# Design review: a minibinder against a hemerythrin-like protein

The target is a hemerythrin-like domain-containing protein from Rhodospirillales, and the sequence used may be one domain of it. The site is a mostly helical surface that mixes charged and nonpolar side chains.

Target sequence: MAFIQWDKSFSVGTTALDADHRRLIEILNRIYDSWQIDPSKVELDQLFDELLDYTDGHFNREESKLAARDYADLAAHHAQHERLREMVMAFRARHLAGNKPDALTEDMAKFLKTWLMDHILVEDMKYKSLFTAQP

Starting minibinder, 84 residues: SLSPGERLRRVYERVRDSPEAREDFEFFLRQRASLLREYRAAARGRGSRRGRARMASIERQLESLFEIFFRWLMQALERQRRQQ

Backbone model:
């Protein structure tokens, strides 16, 4: 059973951003599946690279689309994205300091699952009408 | 029982002599402050389902943040003990 199962309730009204969210879900599912099989073989360096690429690519695309539509809560939305980036950087810093990787991976997977579910289903849904509203 | 401010002061007293633990504590405080600002903003909309859902989400994030920080703090203090 997948760690996070994407379904239509996750849709934020645009194919491009839905695809980005599916990509993050796929990353998290791979991490969790790998951790369950053998925590010592989780490739944390690659994981941090993928997560930081996600924050650079997806958040920039999302914020650009929201800015183009004059989304009123853009500054608050940006702040939420920056907090995630800071948390990923903190997890990375602890990995580089030689902390135990299996406990760190579990903490990160649980944090990211909670963050992602709340962000998509609560925060991103606030802007859905900008993409589904009429002409 | 202790207020949130009194609890934080007691944590500071335990970490001030460990540079690693103090850095973790300062990081925790910055993340907590950011979440609390969002919590107060969400509280303005507590009359709506979305506002209440956001408040609940932030509460879960604060709890998770504290659990992670407490684990990091204990690890930092234990490492300092072993090096002495």
């Amino acid at each position: 059973m997948a760690f996070i199962q994407w379904d239509k309730s996750f849709s934020v009204g645009t194919t491009a951003l839905d695809a980005d969210h599916r990509r993050l879900i796929e990353i998290l599912n791979r991490i969790y599946d790998s951790w369950q099989i053998d925590p010592s073989k989780v490739e944390l360096d690659q994981l941090f690279d993928e997560l930081l690429d996600y924050t650079d690519g997806h958040f920039n695309r999302e914020e650009s689309k929201l800015a183009a539509r004059d989304y009123a809560d853009l500054a608050a939305h940006h702040a939420q994205h920056e907090r995630l980036r800071e948390m990923v950087m903190a997890f990375r810093a602890r990995h580089l300091a030689g902390n135990k990787p299996d406990a760190l991976t579990e903490d990160m997977a649980k944090f990211l699952k909670t963050w992602l579910m709340d962000h998509i289903l609560v925060e991103d849904m606030k802007y859905k009408s900008l993409f589904t509203a009429q002409p | 029982s202790l207020s949130p401010g009194e609890r934080l002061r007691r944590v500071y007293e335990r970490v001030r002599d460990s540079p690693e633990a103090r850095e973790d504590f300062e990081f925790f405080l910055r993340q907590r402050a950011s979440l609390l600002r969002e919590y107060r903003a969400a509280a303005r909309g507590r009359g709506s389902r979305r506002g209440r859902a956001r408040m609940a989400s932030i509460e879960r994030q604060l709890e998770s943040l504290f659990e992670i920080f407490f684990r990091w703090l204990m690890q930092a203090l234990e490492r300092q003990r072993r090096q002495q």

All structures and outcomes here come from computation, not from experiment. Each step mutates the parent, meaning the best design so far, and is compared with it. Mutations always refer to the binder.

## Helix 3 and the target's acidic residues

Step 1 is R54Y/I68T. Binder Arg54 forms a salt bridge with target Glu123, lies against Val122 and sits near the like-charged Arg83, while binder Ile68 rests on target Phe91 and Phe111. The variant is predicted to underperform the parent. Tyr54 touches Glu123 without pairing charges, and Thr68 keeps only Phe91. Either the lost bridge or the reduced nonpolar contact could be responsible.

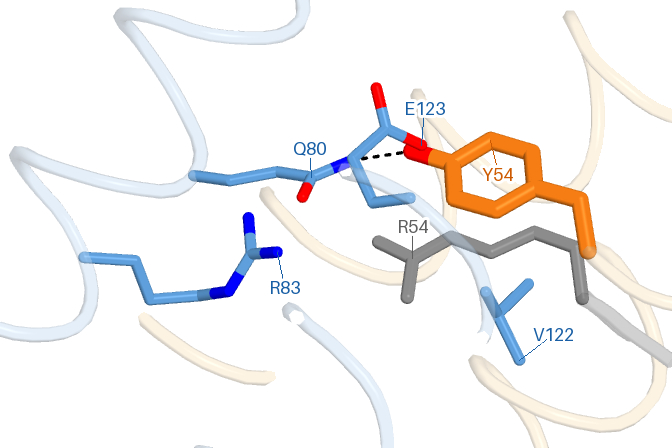
R54Y beside target Gln80, Arg83, Val122 and Glu123, with the old side chain gray, the new one orange and target residues blue. Only one of the repeated predictions is pictured each time, with dashes for its possible hydrogen bonds; the text follows the consensus of the predictions, so the two can differ.

Step 2 is L65Q/R71Y. Binder Leu65 lies against target Met87, and binder Arg71 pairs with target Asp107. The mutations are predicted to weaken binding. Gln65 only grazes target Met87 and Phe111, and Tyr71 hardly reaches target Ala103. A hydrophobic contact and a salt bridge disappear together, so their costs cannot be separated.

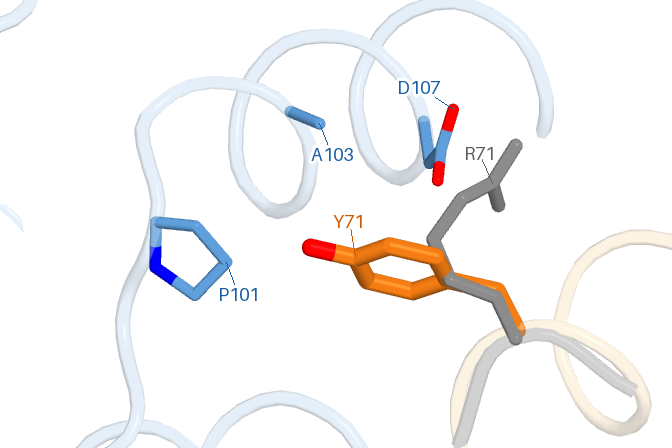
R71Y with target Pro101, Ala103 and Asp107.

## Helix 2 and the surface around target Arg83

Step 3, E38I, replaces a glutamate that forms a salt bridge with target Arg83. This variant is expected to bind the target worse. Ile38 settles against target Gln80, which probably does not make up for the lost charge pair.

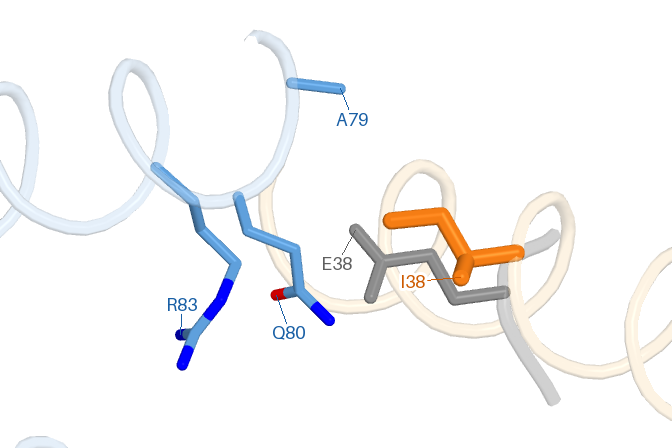
E38I with target Ala79, Gln80 and Arg83.

Step 4 is F27D/S64W. Binder Phe27 covers target Glu86, Met87 and Ala90, while binder Ser64 just brushes target Phe111. In the prediction, the variant falls far short of the parent. It cannot be placed reliably on the target, so there are no new contacts to read. An acid near Glu86 could be repelled, and a tryptophan could crowd the interface.

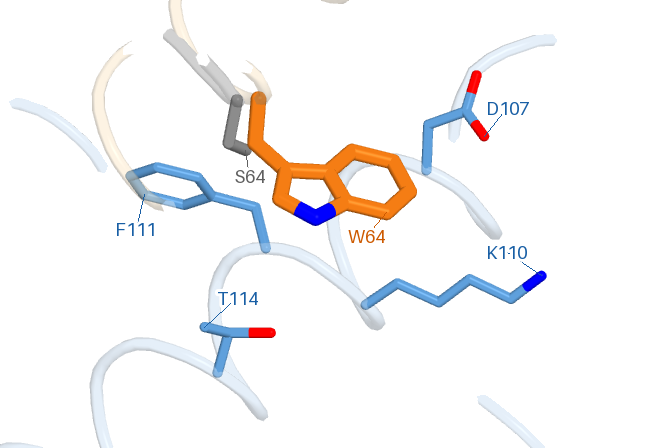
S64W with target Asp107, Lys110, Phe111 and Thr114.

Step 5, E26A, changes a residue with no lasting contact to the target. The mutation is predicted to strengthen binding, and the variant becomes the parent. Ala26 makes no steady contact either. Binder Ser34 gains packing against target Arg83, while binder Leu65 and Arg79 lose target Met87 and Asn99, respectively. These shifts do not explain the gain, though alanine's preference for helices may contribute.

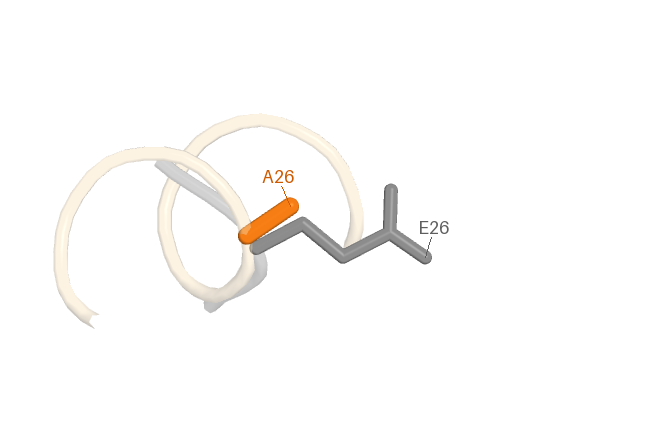
E26A, with no target residue near enough to draw.

Step 6, E38Q, returns to the glutamate paired with target Arg83. Modelled binding is far worse. Gln38 only skims target Gln80, and binder Ser34 loses its hold on Arg83, although binder Gln61 gains a hydrogen bond to it. Glutamine keeps nearly the same shape and isoleucine also fares poorly, so the negative charge is probably what matters here.

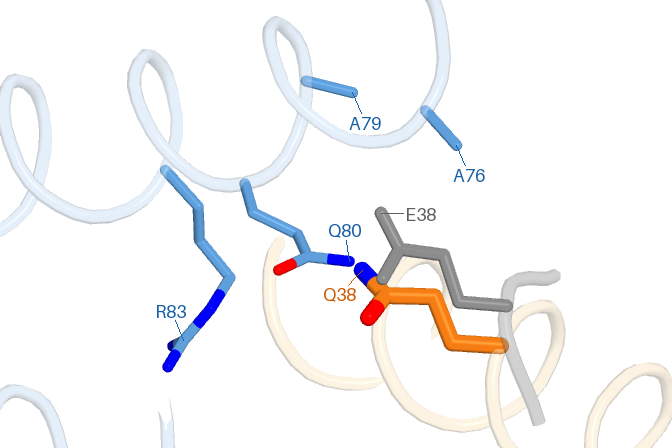
E38Q with target Ala76, Ala79, Gln80 and Arg83.

## Around target Arg94 and Glu86

Step 7, Q75E, alters a glutamine that hydrogen-bonds to target Arg94. The variant is predicted to perform like the parent, which is kept. Glu75 makes a salt bridge with Arg94, while binder Ser34 loses its packing on target Arg83. The charge pair may be worth little more than the hydrogen bond it replaces.

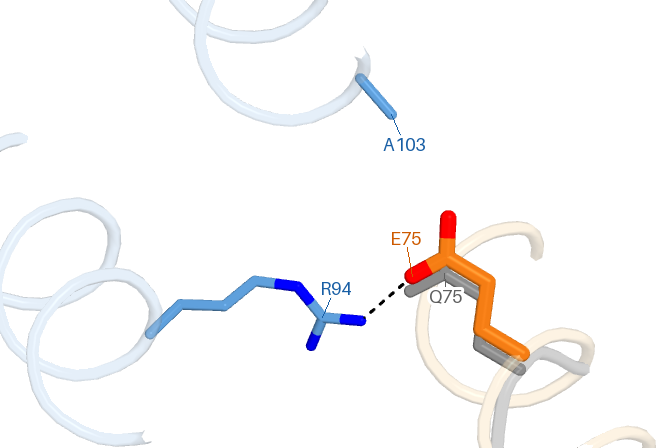
Q75E with target Arg94 and Ala103.

Step 8 is Q31M. Binder Gln31 lies across target Arg83 and Met87 and hydrogen-bonds to Glu86. Predicted binding is essentially unchanged, and the parent stays. Met31 touches the same residues, suggesting that a flexible chain of similar size can trade the hydrogen bond for packing.

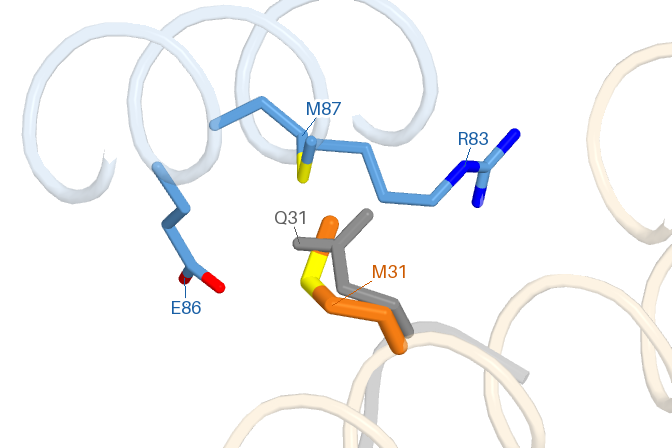
Q31M with target Arg83, Glu86 and Met87.

Step 9, F27V, shrinks the side chain covering target Glu86, Met87 and Ala90. This variant is expected to bind better and is carried forward. Val27 touches only Glu86, but binder Arg30 now forms a salt bridge with that glutamate. Removing the ring plausibly gives the arginine room to reach it.

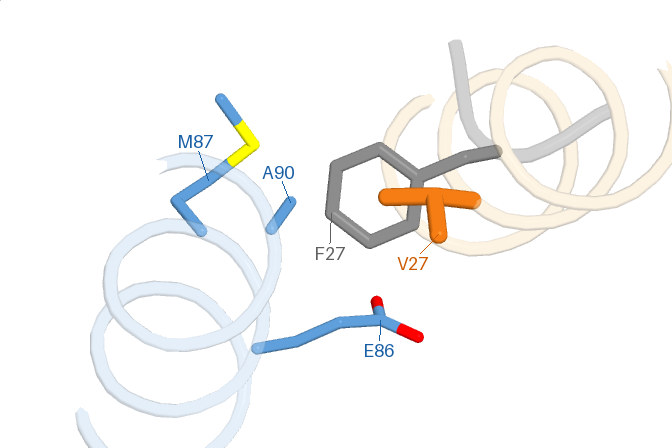
F27V with target Glu86, Met87 and Ala90.

## The flanks and salt bridges of helices 2 and 3

Step 10, I58L/E67R, changes two helix 3 residues that have no stable target contact. The variant is predicted to outperform the parent, and both mutations are kept. Leu58 lightly brushes target Arg83, and Arg67 finds no steady partner. Elsewhere, binder Arg54 gains a salt bridge with target Asp118, and both it and binder Arg50 settle on target Val122. Binder Ser34 and Gln75 lose their hydrogen bonds to target Arg83 and Arg94. The benefit appears indirect and cannot be assigned to either mutation.

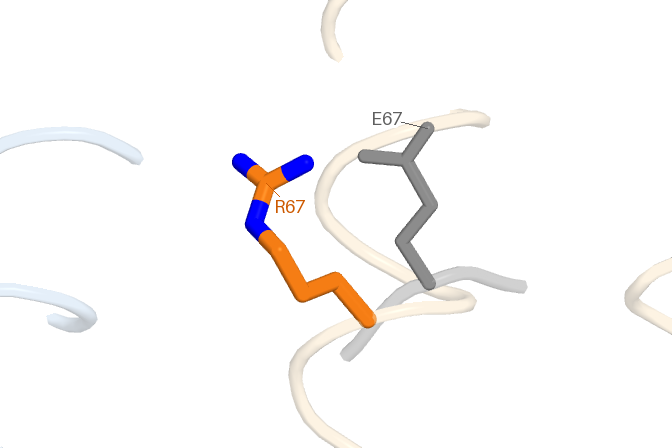
E67R, with no target residue close enough to show.

Step 11, D24E, lengthens an acid that pairs with target Arg94. The mutation is predicted to weaken binding sharply. Glu24 keeps the bridge, but binder Glu20 loses its own bridge to Arg94, and binder Arg50 leaves target Val122. The shorter aspartate may be what lets both acids share one arginine.

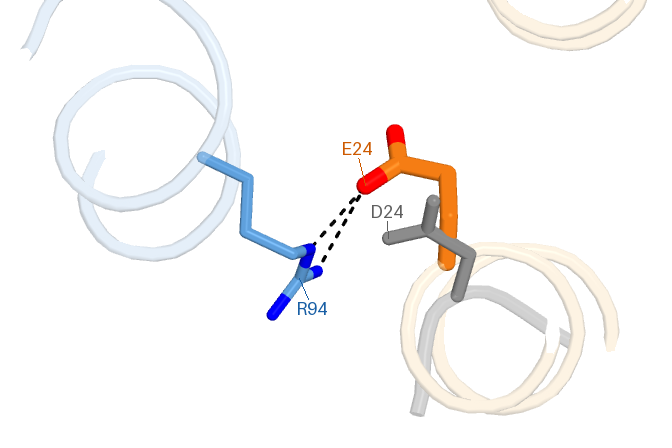
D24E with target Arg94.

Step 12, R30Q, replaces the arginine paired with target Glu86. In the model, this variant binds far worse. Gln30 still touches Glu86 but cannot complement its charge. Farther away, binder Arg54 loses its bridge to target Asp118, and it and binder Arg50 leave target Val122. The Arg30 bridge may therefore help seat the whole binder.

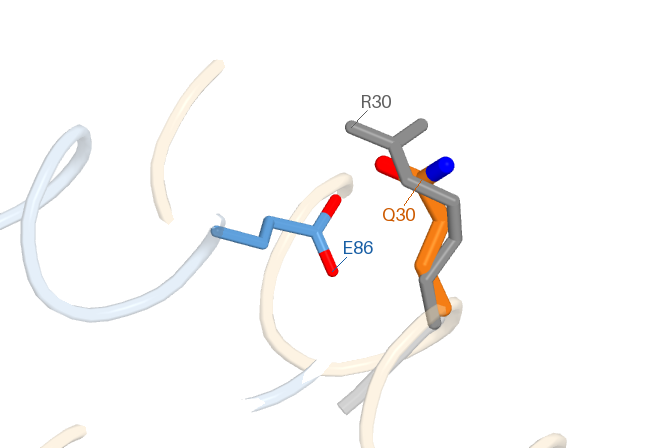
R30Q with target Glu86.

## The nonpolar patch and its rim

Step 13 is V27I/F69Y. Binder Val27 touches target Glu86, and binder Phe69 rests on target Met87. The computed result puts the variant below the parent. Ile27 keeps Glu86, but Tyr69 has no steady contact, and binder Arg54 and Gln61 lose their polar links to target Asp118 and Arg83. The added hydroxyl may suit the methionine's surroundings poorly, although the larger residue at 27 could also contribute.

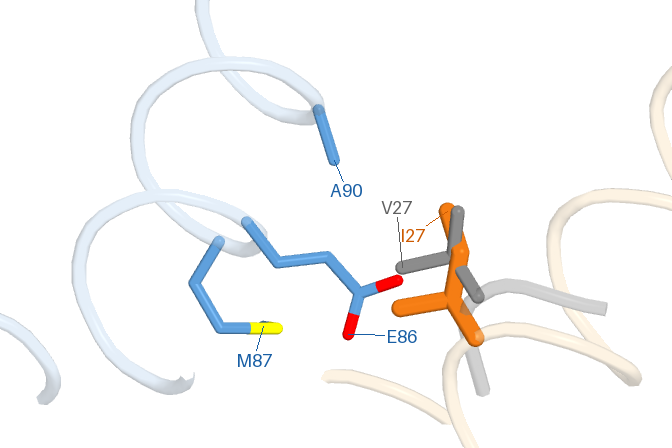
V27I with target Glu86, Met87 and Ala90.

Step 14, W72I, replaces a ring system that spans target Ala90, Phe91, Arg94 and Leu104. The prediction is weaker binding. Ile72 reaches only Leu104, while binder Gln75 gains a hydrogen bond to target Asp102. Hydrophobicity alone seems insufficient here, probably because isoleucine cannot cover as broad a surface.

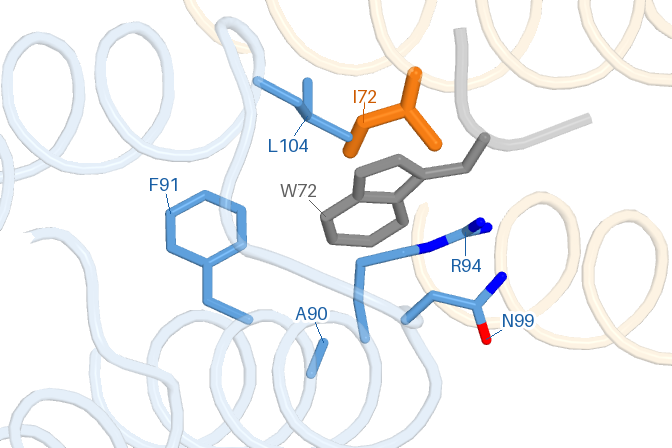
W72I with target Ala90, Phe91, Arg94, Asn99 and Leu104.

Step 15 is E20M/Q75M. Binder Glu20 lies against target Arg94 and pairs with its charge, and binder Gln75 now hydrogen-bonds to target Asn99. This variant is expected to bind much worse. Neither methionine holds a contact, the binder shifts on the target, and contacts with target Asp118 and Val122 are lost. One or both polar residues probably help set the binder's orientation.

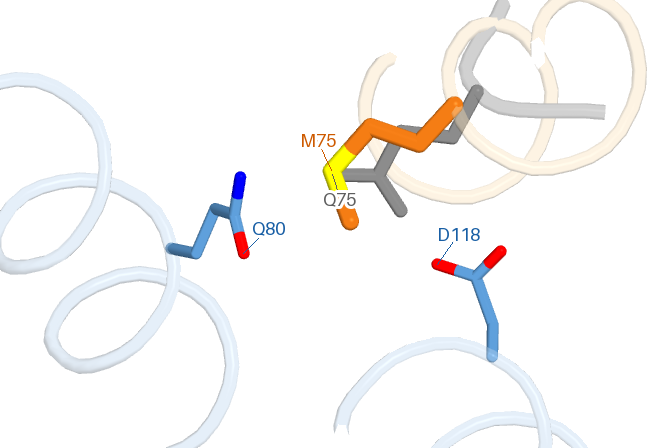
Q75M, with the old binder laid onto the new pose and target Gln80 and Asp118 drawn.

## Packing near target Arg83 and Phe111

Step 16 is L35F/R54N. Binder Leu35 leans on target Arg83, while binder Arg54 bridges target Asp118 and Glu123 and touches Val122. The variant is predicted to underperform the parent by a wide margin. No dependable bound arrangement emerges. Asparagine lacks the reach and charge for those bridges, and phenylalanine may crowd Arg83, but neither effect is isolated.

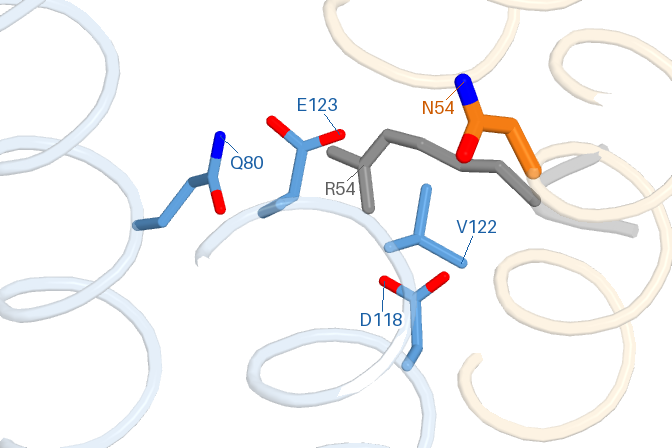
R54N, with the variant laid onto the parent's pose near target Gln80, Asp118, Val122 and Glu123.

Step 17 is Q31Y. Binder Gln31 contacts target Arg83 and Met87, with hydrogen bonds to Glu86 and the Arg83 backbone. The mutation is predicted to weaken binding greatly. Tyr31 keeps the packing and reaches target Phe111, but loses those hydrogen bonds, and binder Arg54 leaves target Asp118 and Val122. Since methionine is tolerated in an earlier parent, the rigid ring's bulk is a likelier cause than lost hydrogen bonding alone.

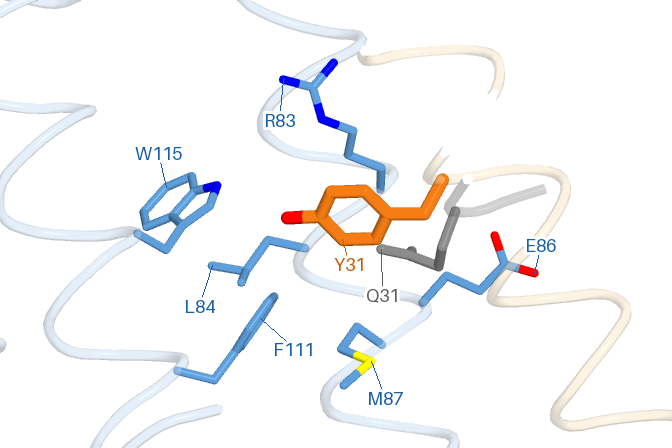
Q31Y with target Arg83, Leu84, Glu86, Met87, Phe111 and Trp115.

Step 18 makes I68T on its own, where binder Ile68 sits against target Phe91, Asp107 and Phe111. Modelled binding is far worse. The variant has no trustworthy placement, so the reason is an inference: threonine is probably too small and polar for this aromatic patch. The same mutation may also have contributed to the result of step 1.

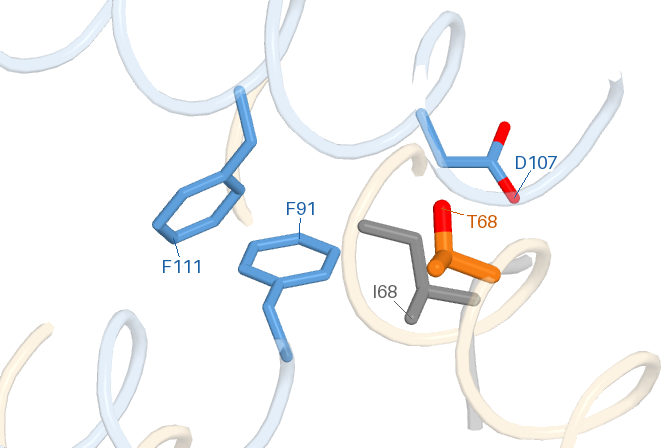
I68T, with the variant laid onto the parent's pose near target Phe91, Asp107 and Phe111.

## The interface as a whole

The best design is the one from step 10, carrying E26A/F27V/I58L/E67R. It is predicted to bind far better than the starting design, and its interface is modelled with confidence.

Final sequence: SLSPGERLRRVYERVRDSPEAREDFAVFLRQRASLLREYRAAARGRGSRRGRARMASLERQLESLFRIFFRWLMQALERQRRQQ

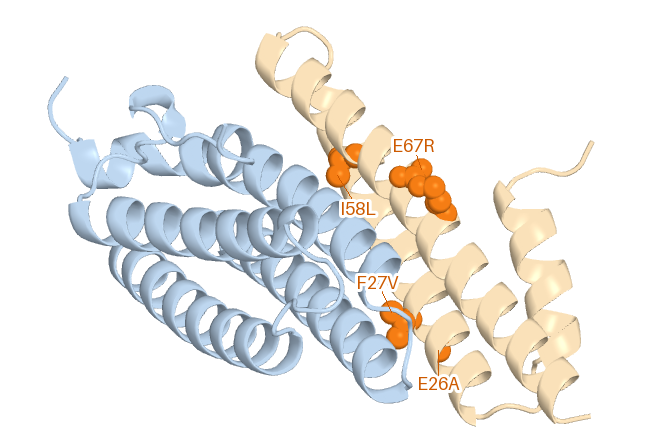
The final complex, with the target pale blue, the binder pale orange and side chains that differ from the start as orange spheres.

The predictions favor a nonpolar center with well-fitted side chains. Binder Ile68 meets target Phe91 and Phe111, and the broad ring of binder Trp72 spans target Ala90, Phe91, Arg94 and Leu104. Binder Leu65 and Phe69 cover target Met87, though each is tested only alongside another mutation. At binder position 31, a flexible glutamine or methionine is preferred to tyrosine.

Around that center, they favor complementary charges. Target Arg83 calls for binder Glu38, target Glu86 for binder Arg30, and target Arg94 for the short binder Asp24, probably together with Glu20. Target Asp118 and Glu123 appear best served by binder Arg54, also on evidence from paired mutations. Valine is preferred to phenylalanine at binder position 27, and positions with little direct contact matter too, as Ala26 and the Leu58/Arg67 pair show.

The predictions argue against neutralizing binder positions 30 or 38, lengthening the acid at 24, putting a bulky ring at 31, shrinking Trp72 or making position 68 small and polar.